Q: The target is bacterial small ribosomal subunit protein uS17: MERDDKRGKRRKIIGTVVGNKMQKTIVVEVVNLLKHKKYGKYIKRASFYKTHDENNQAKIGDKVEIIETRPLSKTKTTKLVRIITK

The starting antibody Fv, numbered sequentially along each chain, is: VH: QVQLQQSGPRLVRPSQTLSLTCAISGDSITREGMYWSWIRQSPSRGLEWLGRTYYHKKWKDDYAVSVKSRITVNPDTSRNQFTLQLNSVTPEDTALYYCARDQFFESEDISAFAYWGQGTLVTVSS VL: QSALTQPASVSGSPGQSITISCTGTSSDVGNLEFVSWYQQHPDKAPKVLLYEVDERPSGVSSRFSGSKSGNTASLTISGLQAEDQADYHCSSMISFSYLVFGGGTKLTVL

Predicted structure:
Amino acid sequence: MERDDKRGKRRKIIGTVVGNKMQKTIVVEVVNLLKHKKYGKYIKRASFYKTHDENNQAKIGDKVEIIETRPLSKTKTTKLVRIITK
Amino acid sequence: QVQLQQSGPRLVRPSQTLSLTCAISGDSITREGMYWSWIRQSPSRGLEWLGRTYYHKKWKDDYAVSVKSRITVNPDTSRNQFTLQLNSVTPEDTALYYCARDQFFESEDISAFAYWGQGTLVTVSS
Amino acid sequence: QSALTQPASVSGSPGQSITISCTGTSSDVGNLEFVSWYQQHPDKAPKVLLYEVDERPSGVSSRFSGSKSGNTASLTISGLQAEDQADYHCSSMISFSYLVFGGGTKLTVL
């Protein structure tokens, strides 16, 4: 078990739960609005993260905070920190 | 086994409403994590996702920008089916129309359009 | 215009490997986590070959494989066979509420 969480500088990410189909795993949608520097127009894109949820506590629609961690599997590199909207 | 059966007219006149039905067997239209889509295909545009309906606490819809002003996808829970309504059609709406079930976020099925209806070729012409 | 671009056609001889690309821009396609590939023979509905980039449904040959790099997802068919002659489509979620298909690729087996 990796216990060393003392690095401290891991990036925090806010997103919305869009899937909870696997045990201890949720799918989190993170939407970024990127301003086009020349034209000022915002461009929307979404990235999806498979996120570790040890206690299966997050539900579809929850706003959550997740953090990057060492790879837990091939595609799972984040874990649930907390549910923001209850 | 999940099966999707389509029905509806194959000829529609310009300016009228295209209406198609997709009946579901082997699954429930209210099943969480299942998304009920309409997709069309034409030689000039290939496959084009049009929109979907799904149930999560209430009925929700998502529509492609290209048809958003004209499309409605309606569930019918009592008949376990869903319909496509596309208003104000033109010959550019001539296509082979499919219904399909998608599951992008559920653990028990393929996270893709794994179940398709048989297709309905709809011609929009005078 | 689709946010995903595929070559209009590709060809190969039996036994060869071929790769079909599906490319978007970084502003339109996110991290391509939910890319799917479909095979379509004439007069038939599309059949899923791959989902979530490289996952293969039961019953799909291991000759079909998937990958992604940057803004490009790829389908590779190894050991090309005559029955692989078909149209191939990619799709992706560009957000939770919006899906797109690529323009499609016609594969000809020579």

A: All structures and binding effects here are computed estimates, untested by experiment.

Q: VL N31 rests against target S47 and hydrogen-bonds to the backbone of target F48. Is VL N31F likely to make the binder stickier?

A: No, likely less sticky. The model cannot place this candidate reliably. Phenylalanine lacks asparagine's amide, so it presumably forfeits the hydrogen bond.

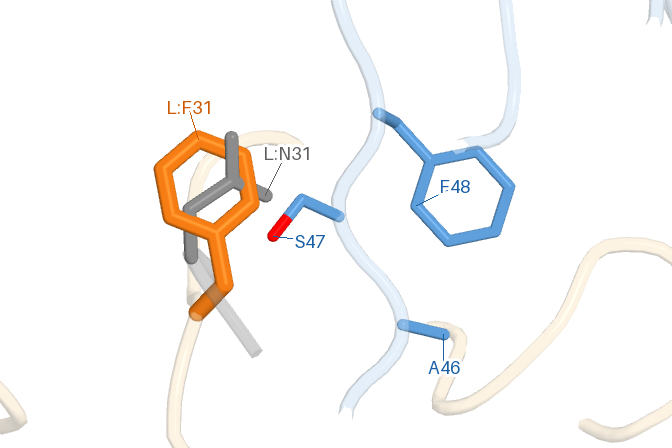
VL N31F, with the old side chain gray, the new one orange, and target A46, S47 and F48 blue. Throughout, dashed lines are the polar contacts of just the one model drawn; the text goes by what most predictions agree on, which may be fewer bonds.

Q: VL S95 touches target K44. What does VL S95K do to binding?

A: Predicted binding becomes much weaker, and the docking is uncertain. A long, positive side chain may crowd or repel the target's lysine.

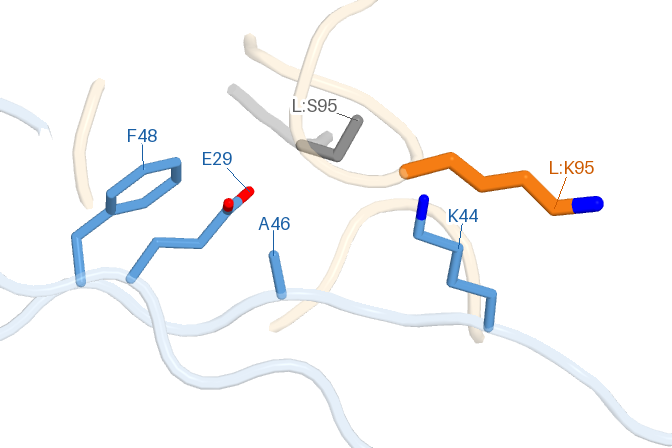
VL S95K overlaid on the parent's pose, with target E29, K44 and A46.

Q: VL F34 lies against target V27 and F48. How does VL F34Y alter recognition?

A: Predicted recognition is about unchanged, so the parent stays. Tyrosine keeps both contacts, suggesting that the ring does the work and the hydroxyl adds little.

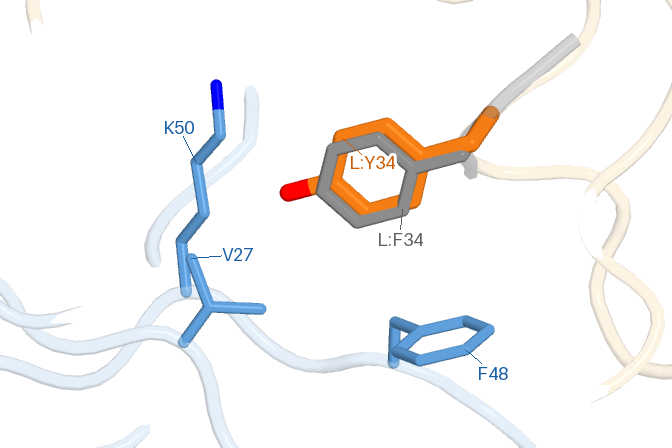
VL F34Y with target V27, F48 and K50.

Q: Is VL N31R, replacing the asparagine beside target S47 and F48, predicted to bind more weakly or more strongly than the parent?

A: More weakly, most likely, with no dependable placement. Arginine can donate hydrogen bonds, but may be too long to reproduce the one asparagine makes.

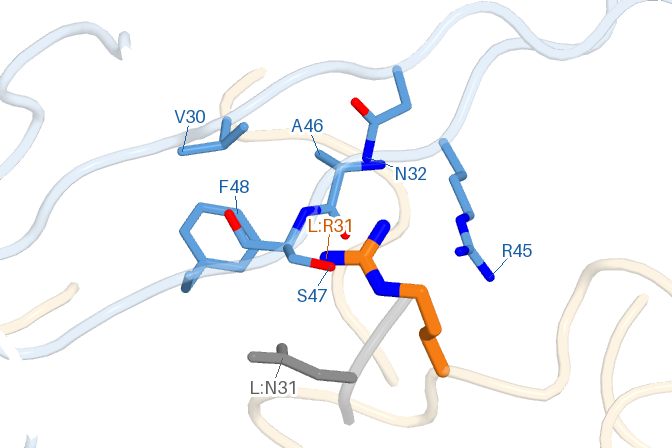
VL N31R overlaid on the parent's pose, with target R45, S47 and F48.

Q: Is VL N31S, at that same backbone contact, expected to bind more tightly or more loosely?

A: More loosely, the predictions say, leaving its contacts unresolved. Serine is polar but perhaps too short to reach the target's backbone.

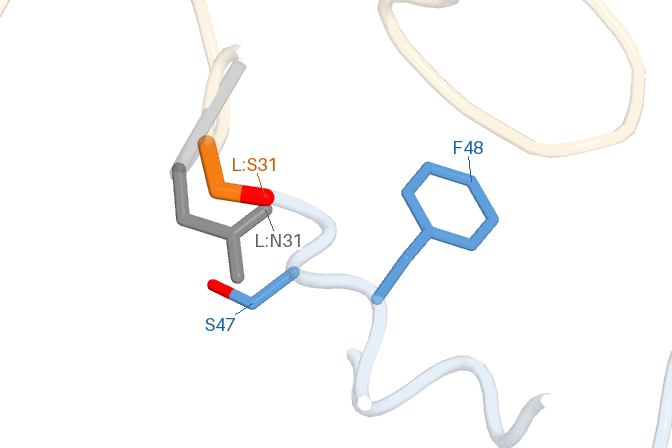
VL N31S with target S47 and F48.

Q: VL F96 touches target V18, and its backbone hydrogen-bonds to target E29. Would I regret ordering VL F96P?

A: Probably; predicted binding gets much worse, and no clear arrangement emerges. Proline has neither an aromatic ring nor a backbone NH, so both interactions could suffer.

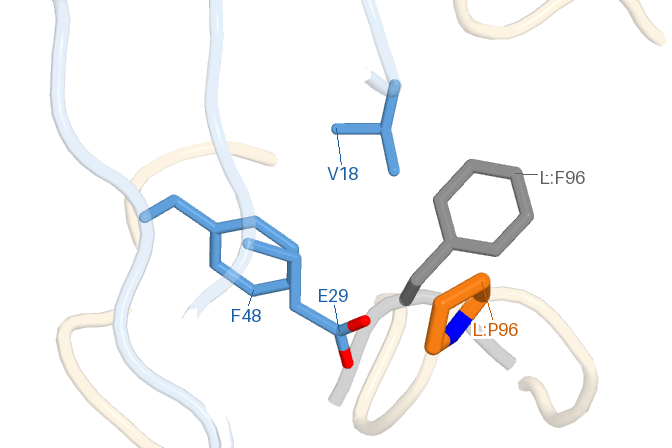
VL F96P with target V18, E29 and F48.

Q: VH F104 has no steady target contact, VL N31 meets target S47 and F48, and VL M93 also touches that F48. Is VH F104D/VL N31H/VL M93F likely to be stickier?

A: No, likely far less sticky, with an uncertain pose. Losing the asparagine may contribute, but the three effects cannot be separated.

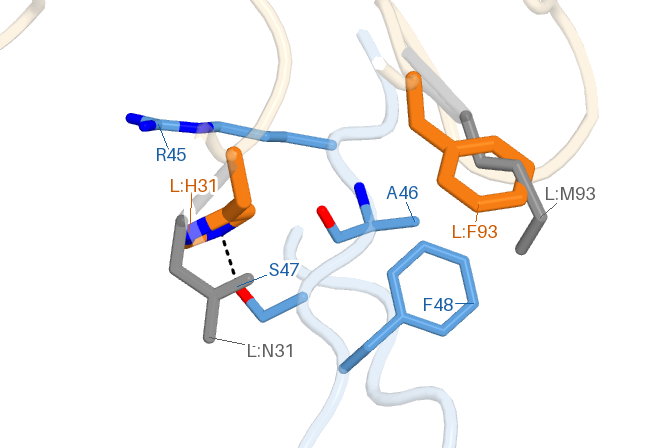
VL N31H/M93F with target R45, A46, S47 and F48.

Q: VH F105 sits on target V18, G19 and V27. What consequence does VH F105Y have?

A: Predicted binding becomes stronger, and this candidate becomes the parent. Tyrosine contacts target G19, N20, K21, T25, V27 and K50. Its hydroxyl plausibly suits these more polar surroundings, while its ring still covers target V27.

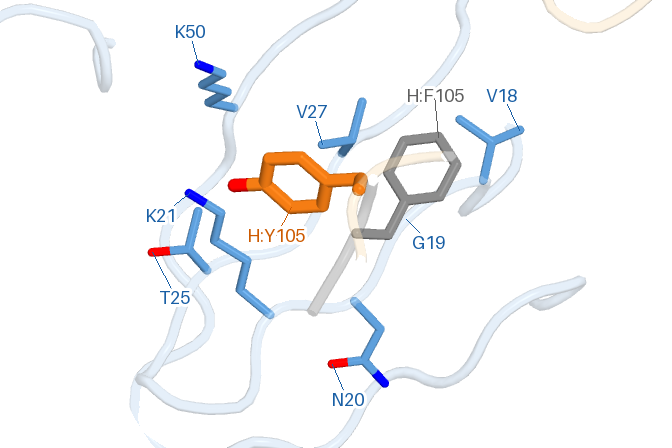
VH F105Y with target V18, G19, N20, K21, T25, V27 and K50.

Q: VH F104 now touches target V18, G19 and V27. VL F34 meets target V27 and F48, and VL I94 shares a backbone hydrogen bond with target A46. How does VH F104I/VL F34L/VL I94E alter recognition?

A: Modelled recognition worsens sharply, and the new contacts are unclear. Removing two rings from a hydrophobic patch may hurt, as may the added charge; no replacement can be blamed alone.

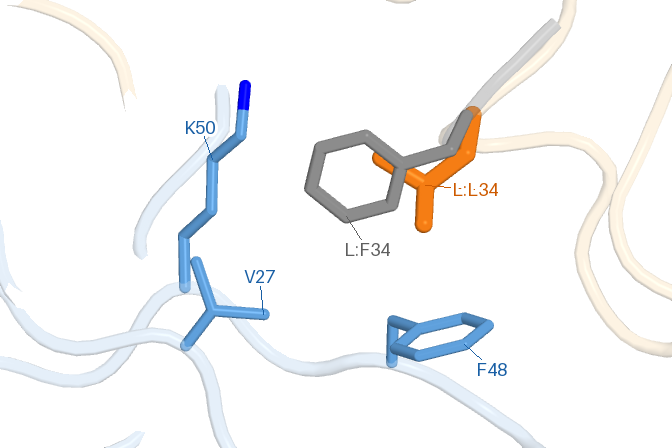
VL F34L overlaid on the parent's pose, with target V27, F48 and K50.

Q: With VL N31G, at the contact with target S47 and F48, would predicted binding be weaker or stronger?

A: Much weaker, most likely, without a trustworthy pose. Glycine offers no side chain for packing or hydrogen bonding, and may also loosen the loop.

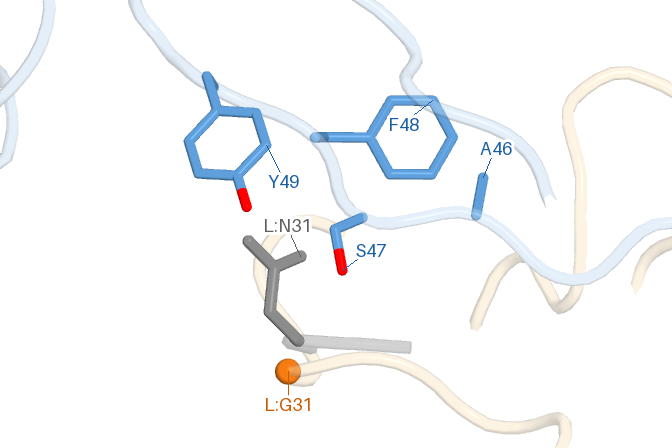
VL N31G overlaid on the parent's pose, with target S47 and F48.

Q: VH Y105 covers the patch around target N20 and V27, VL E52 forms a salt bridge with target K50, and VL F96 meets target V18 and E29. Is VH Y105S/VL E52S/VL F96N expected to bind more tightly or more loosely?

A: Far more loosely, by prediction, and its placement is doubtful. Losing two rings and a charge pair together probably strips away too much interface.

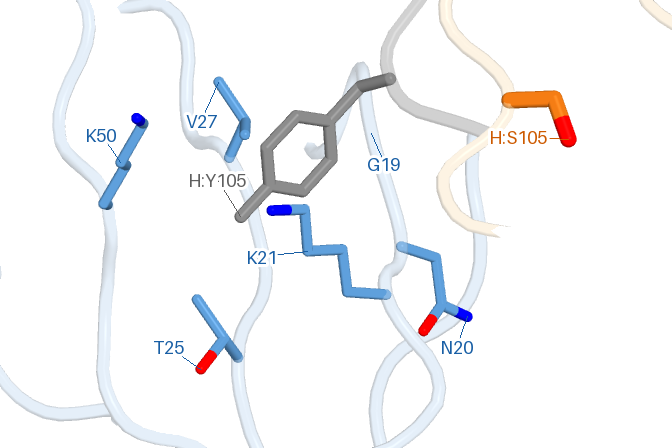
VH Y105S overlaid on the parent's pose, with target N20, V27 and K50.

Q: VL D28 grazes target L34 and R45, VL E52 pairs with target K50, and VL M93 touches target F48. Would I regret ordering VL D28Y/E52H/M93G?

A: Probably; expected binding gets much worse, with no reliable geometry. The lost salt bridge and methionine packing are plausible causes, though neither is isolated.

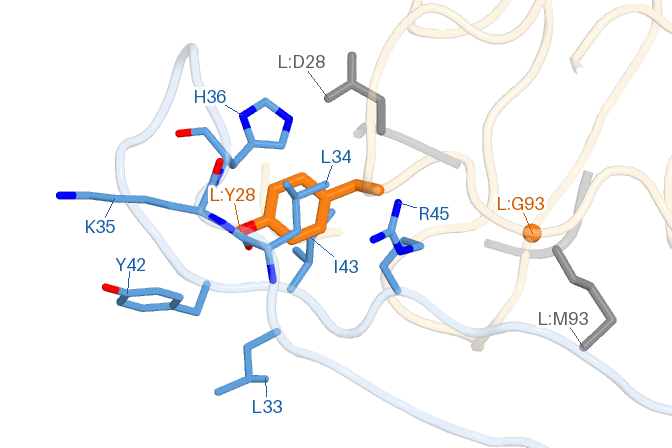
VL D28Y/M93G overlaid on the parent's pose, with target L34, H36, I43 and R45.

Q: VL D28 brushes target L34 and R45, VL V29 skims that arginine, and VL E33 leans on target F48. Is VL D28G/V29L/E33A likely to be stickier?

A: No, likely far less sticky, and the model leaves its position in doubt. Together these replacements may reshape the loop carrying VL N31 and reduce packing against target F48.

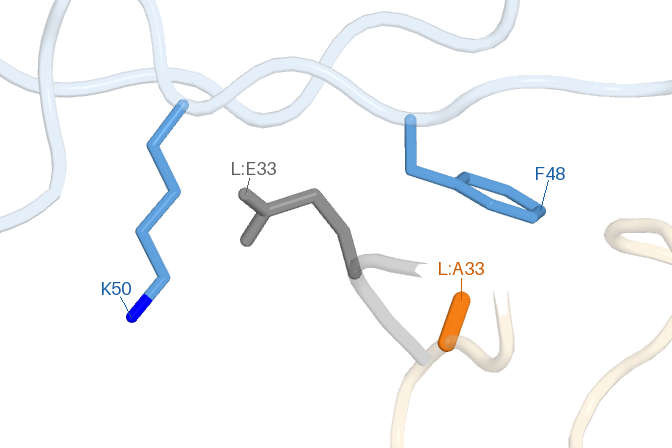
VL E33A with target F48 and K50.

Q: What does VL F96Y, at the contact with target V18 and E29, do to binding?

A: Predicted binding becomes much weaker. No dependable contacts are available to explain why. The site may need a wholly nonpolar aromatic ring, with no room or partner for a hydroxyl.

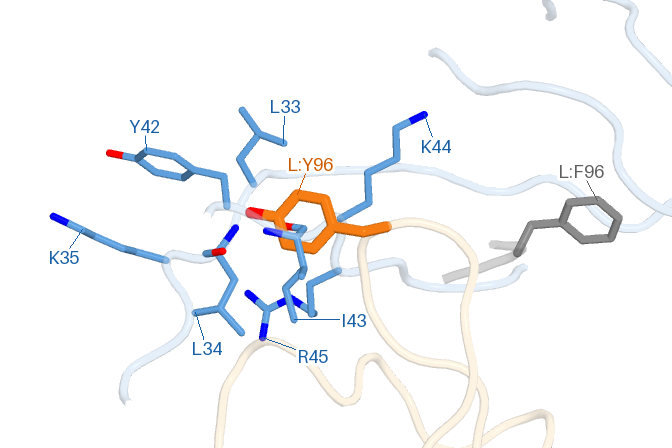
VL F96Y overlaid on the parent's pose, with target L34, I43, K44 and R45.

Q: VH Y105 touches target G19, N20, K21, T25, V27 and K50. How does VH Y105L alter recognition?

A: Predicted recognition worsens. Leucine retains only target V27, apparently lacking the reach and polar tip to cover the rest.

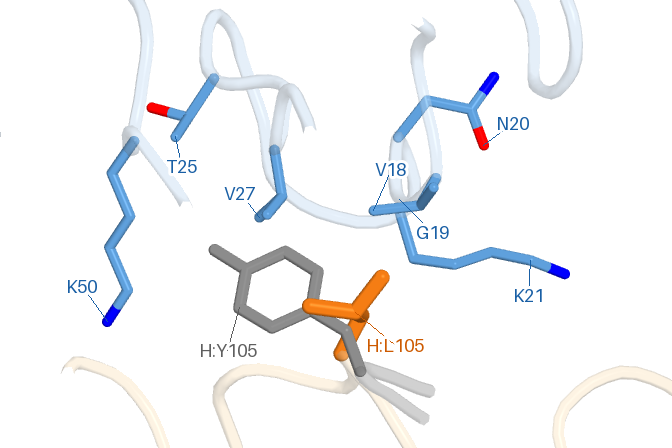
VH Y105L with target G19, N20, K21, T25, V27 and K50.

Q: Would VL N31W, beside target S47 and F48, make predicted binding weaker or stronger?

A: Much weaker, most likely, with unresolved docking. The bulky indole probably cannot fit where the small amide meets the target's backbone.

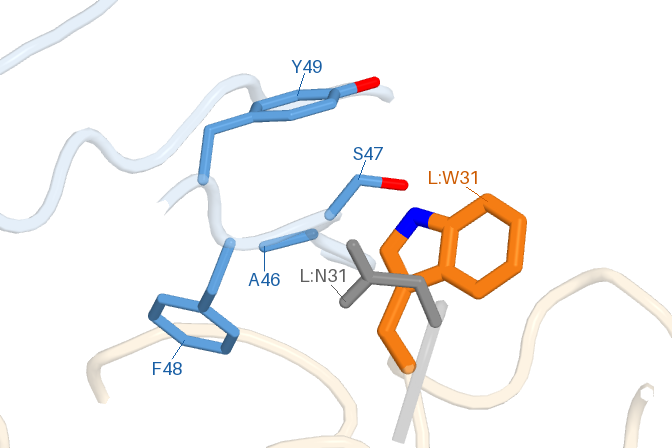
VL N31W overlaid on the parent's pose, with target S47 and F48.

Q: VH E106 makes no lasting contact with the target. Is VH E106G expected to bind more tightly or more loosely?

A: More tightly, by prediction, so it joins VH F105Y in the parent. Glycine only brushes target K21, but VH F104 gains contact with target F48. Added flexibility may let the loop seat its rings better.

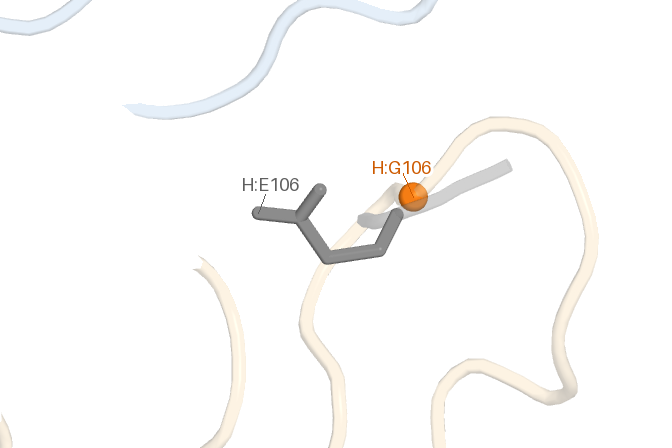
VH E106G, with no target residue close enough to draw.

Q: VL D28 grazes target R45, VL I94 bonds backbone to backbone with target A46, and VL S95 touches target K44. Would I regret ordering VL D28E/I94L/S95T?

A: No, predicted binding improves, and all three are kept. VL E28 skims target I43 and R45, VL L94 preserves the backbone bond, and VL T95 rests against target A46.

Elsewhere, the VL S26 backbone gains a hydrogen bond to target R45, VL G30 pairs backbones with target A46, and VL F34 reaches target K50, while VH F104 leaves target F48. These conservative replacements may jointly settle the VL loops along the target's strand, though their individual shares are unknown.

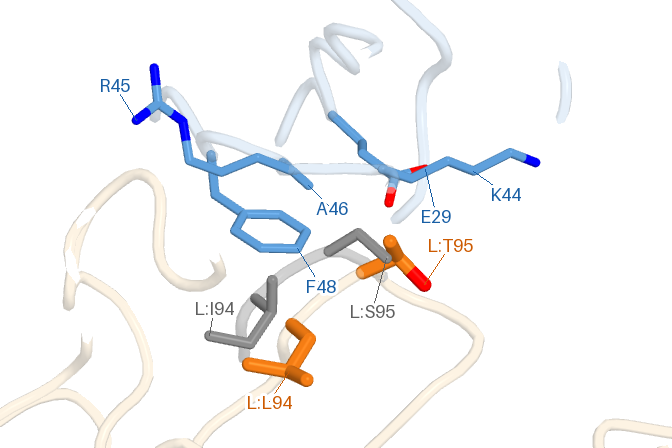
VL I94L/S95T with target E29, K44, R45, A46 and F48.

Q: Which candidate is best overall?

A: The one combining VH F105Y/E106G with VL D28E/I94L/S95T. It is predicted to bind far better than the start, with a confidently modelled interface: VH: QVQLQQSGPRLVRPSQTLSLTCAISGDSITREGMYWSWIRQSPSRGLEWLGRTYYHKKWKDDYAVSVKSRITVNPDTSRNQFTLQLNSVTPEDTALYYCARDQFYGSEDISAFAYWGQGTLVTVSS VL: QSALTQPASVSGSPGQSITISCTGTSSEVGNLEFVSWYQQHPDKAPKVLLYEVDERPSGVSSRFSGSKSGNTASLTISGLQAEDQADYHCSSMLTFSYLVFGGGTKLTVL

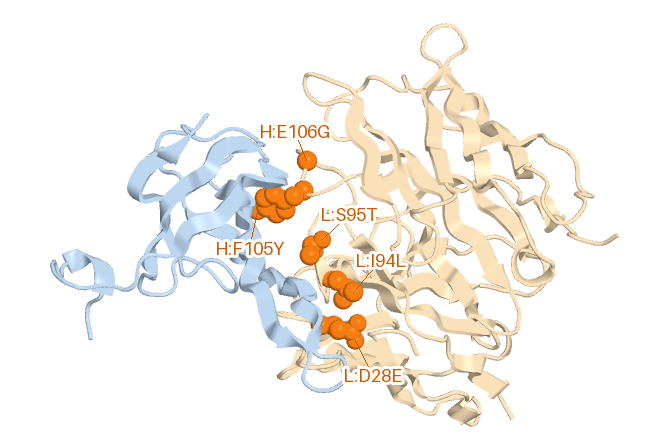
The whole final complex, target pale blue and binder pale orange, with side chains that differ from the start as orange spheres.

Q: What does this target want from a binder?

A: The predictions favor hydrophobic cover over target V18, V27 and F48, supplied by VH F104 and VL F34, M93 and F96. Tyrosine's value depends on the site: it beats phenylalanine at VH 105, near polar target residues, matches it at VL 34, and fares far worse at VL 96.

They also favor hydrogen bonds along the target strand from R45 to F48, made by the VL N31 side chain and the backbones of VL S26, G30 and L94. Glycine at VH 106 and the VL E28/L94/T95 combination appear to help the loops fit. The best model keeps acidic VL E52 and D54 paired with target K50 and K74, and VH H56 against target I60, although no candidate isolates those contributions.

The predictions argue against replacing VL N31, putting lysine at VL 95, proline at VL 96 or leucine at VH 105, and removing several packing or charged contacts at once.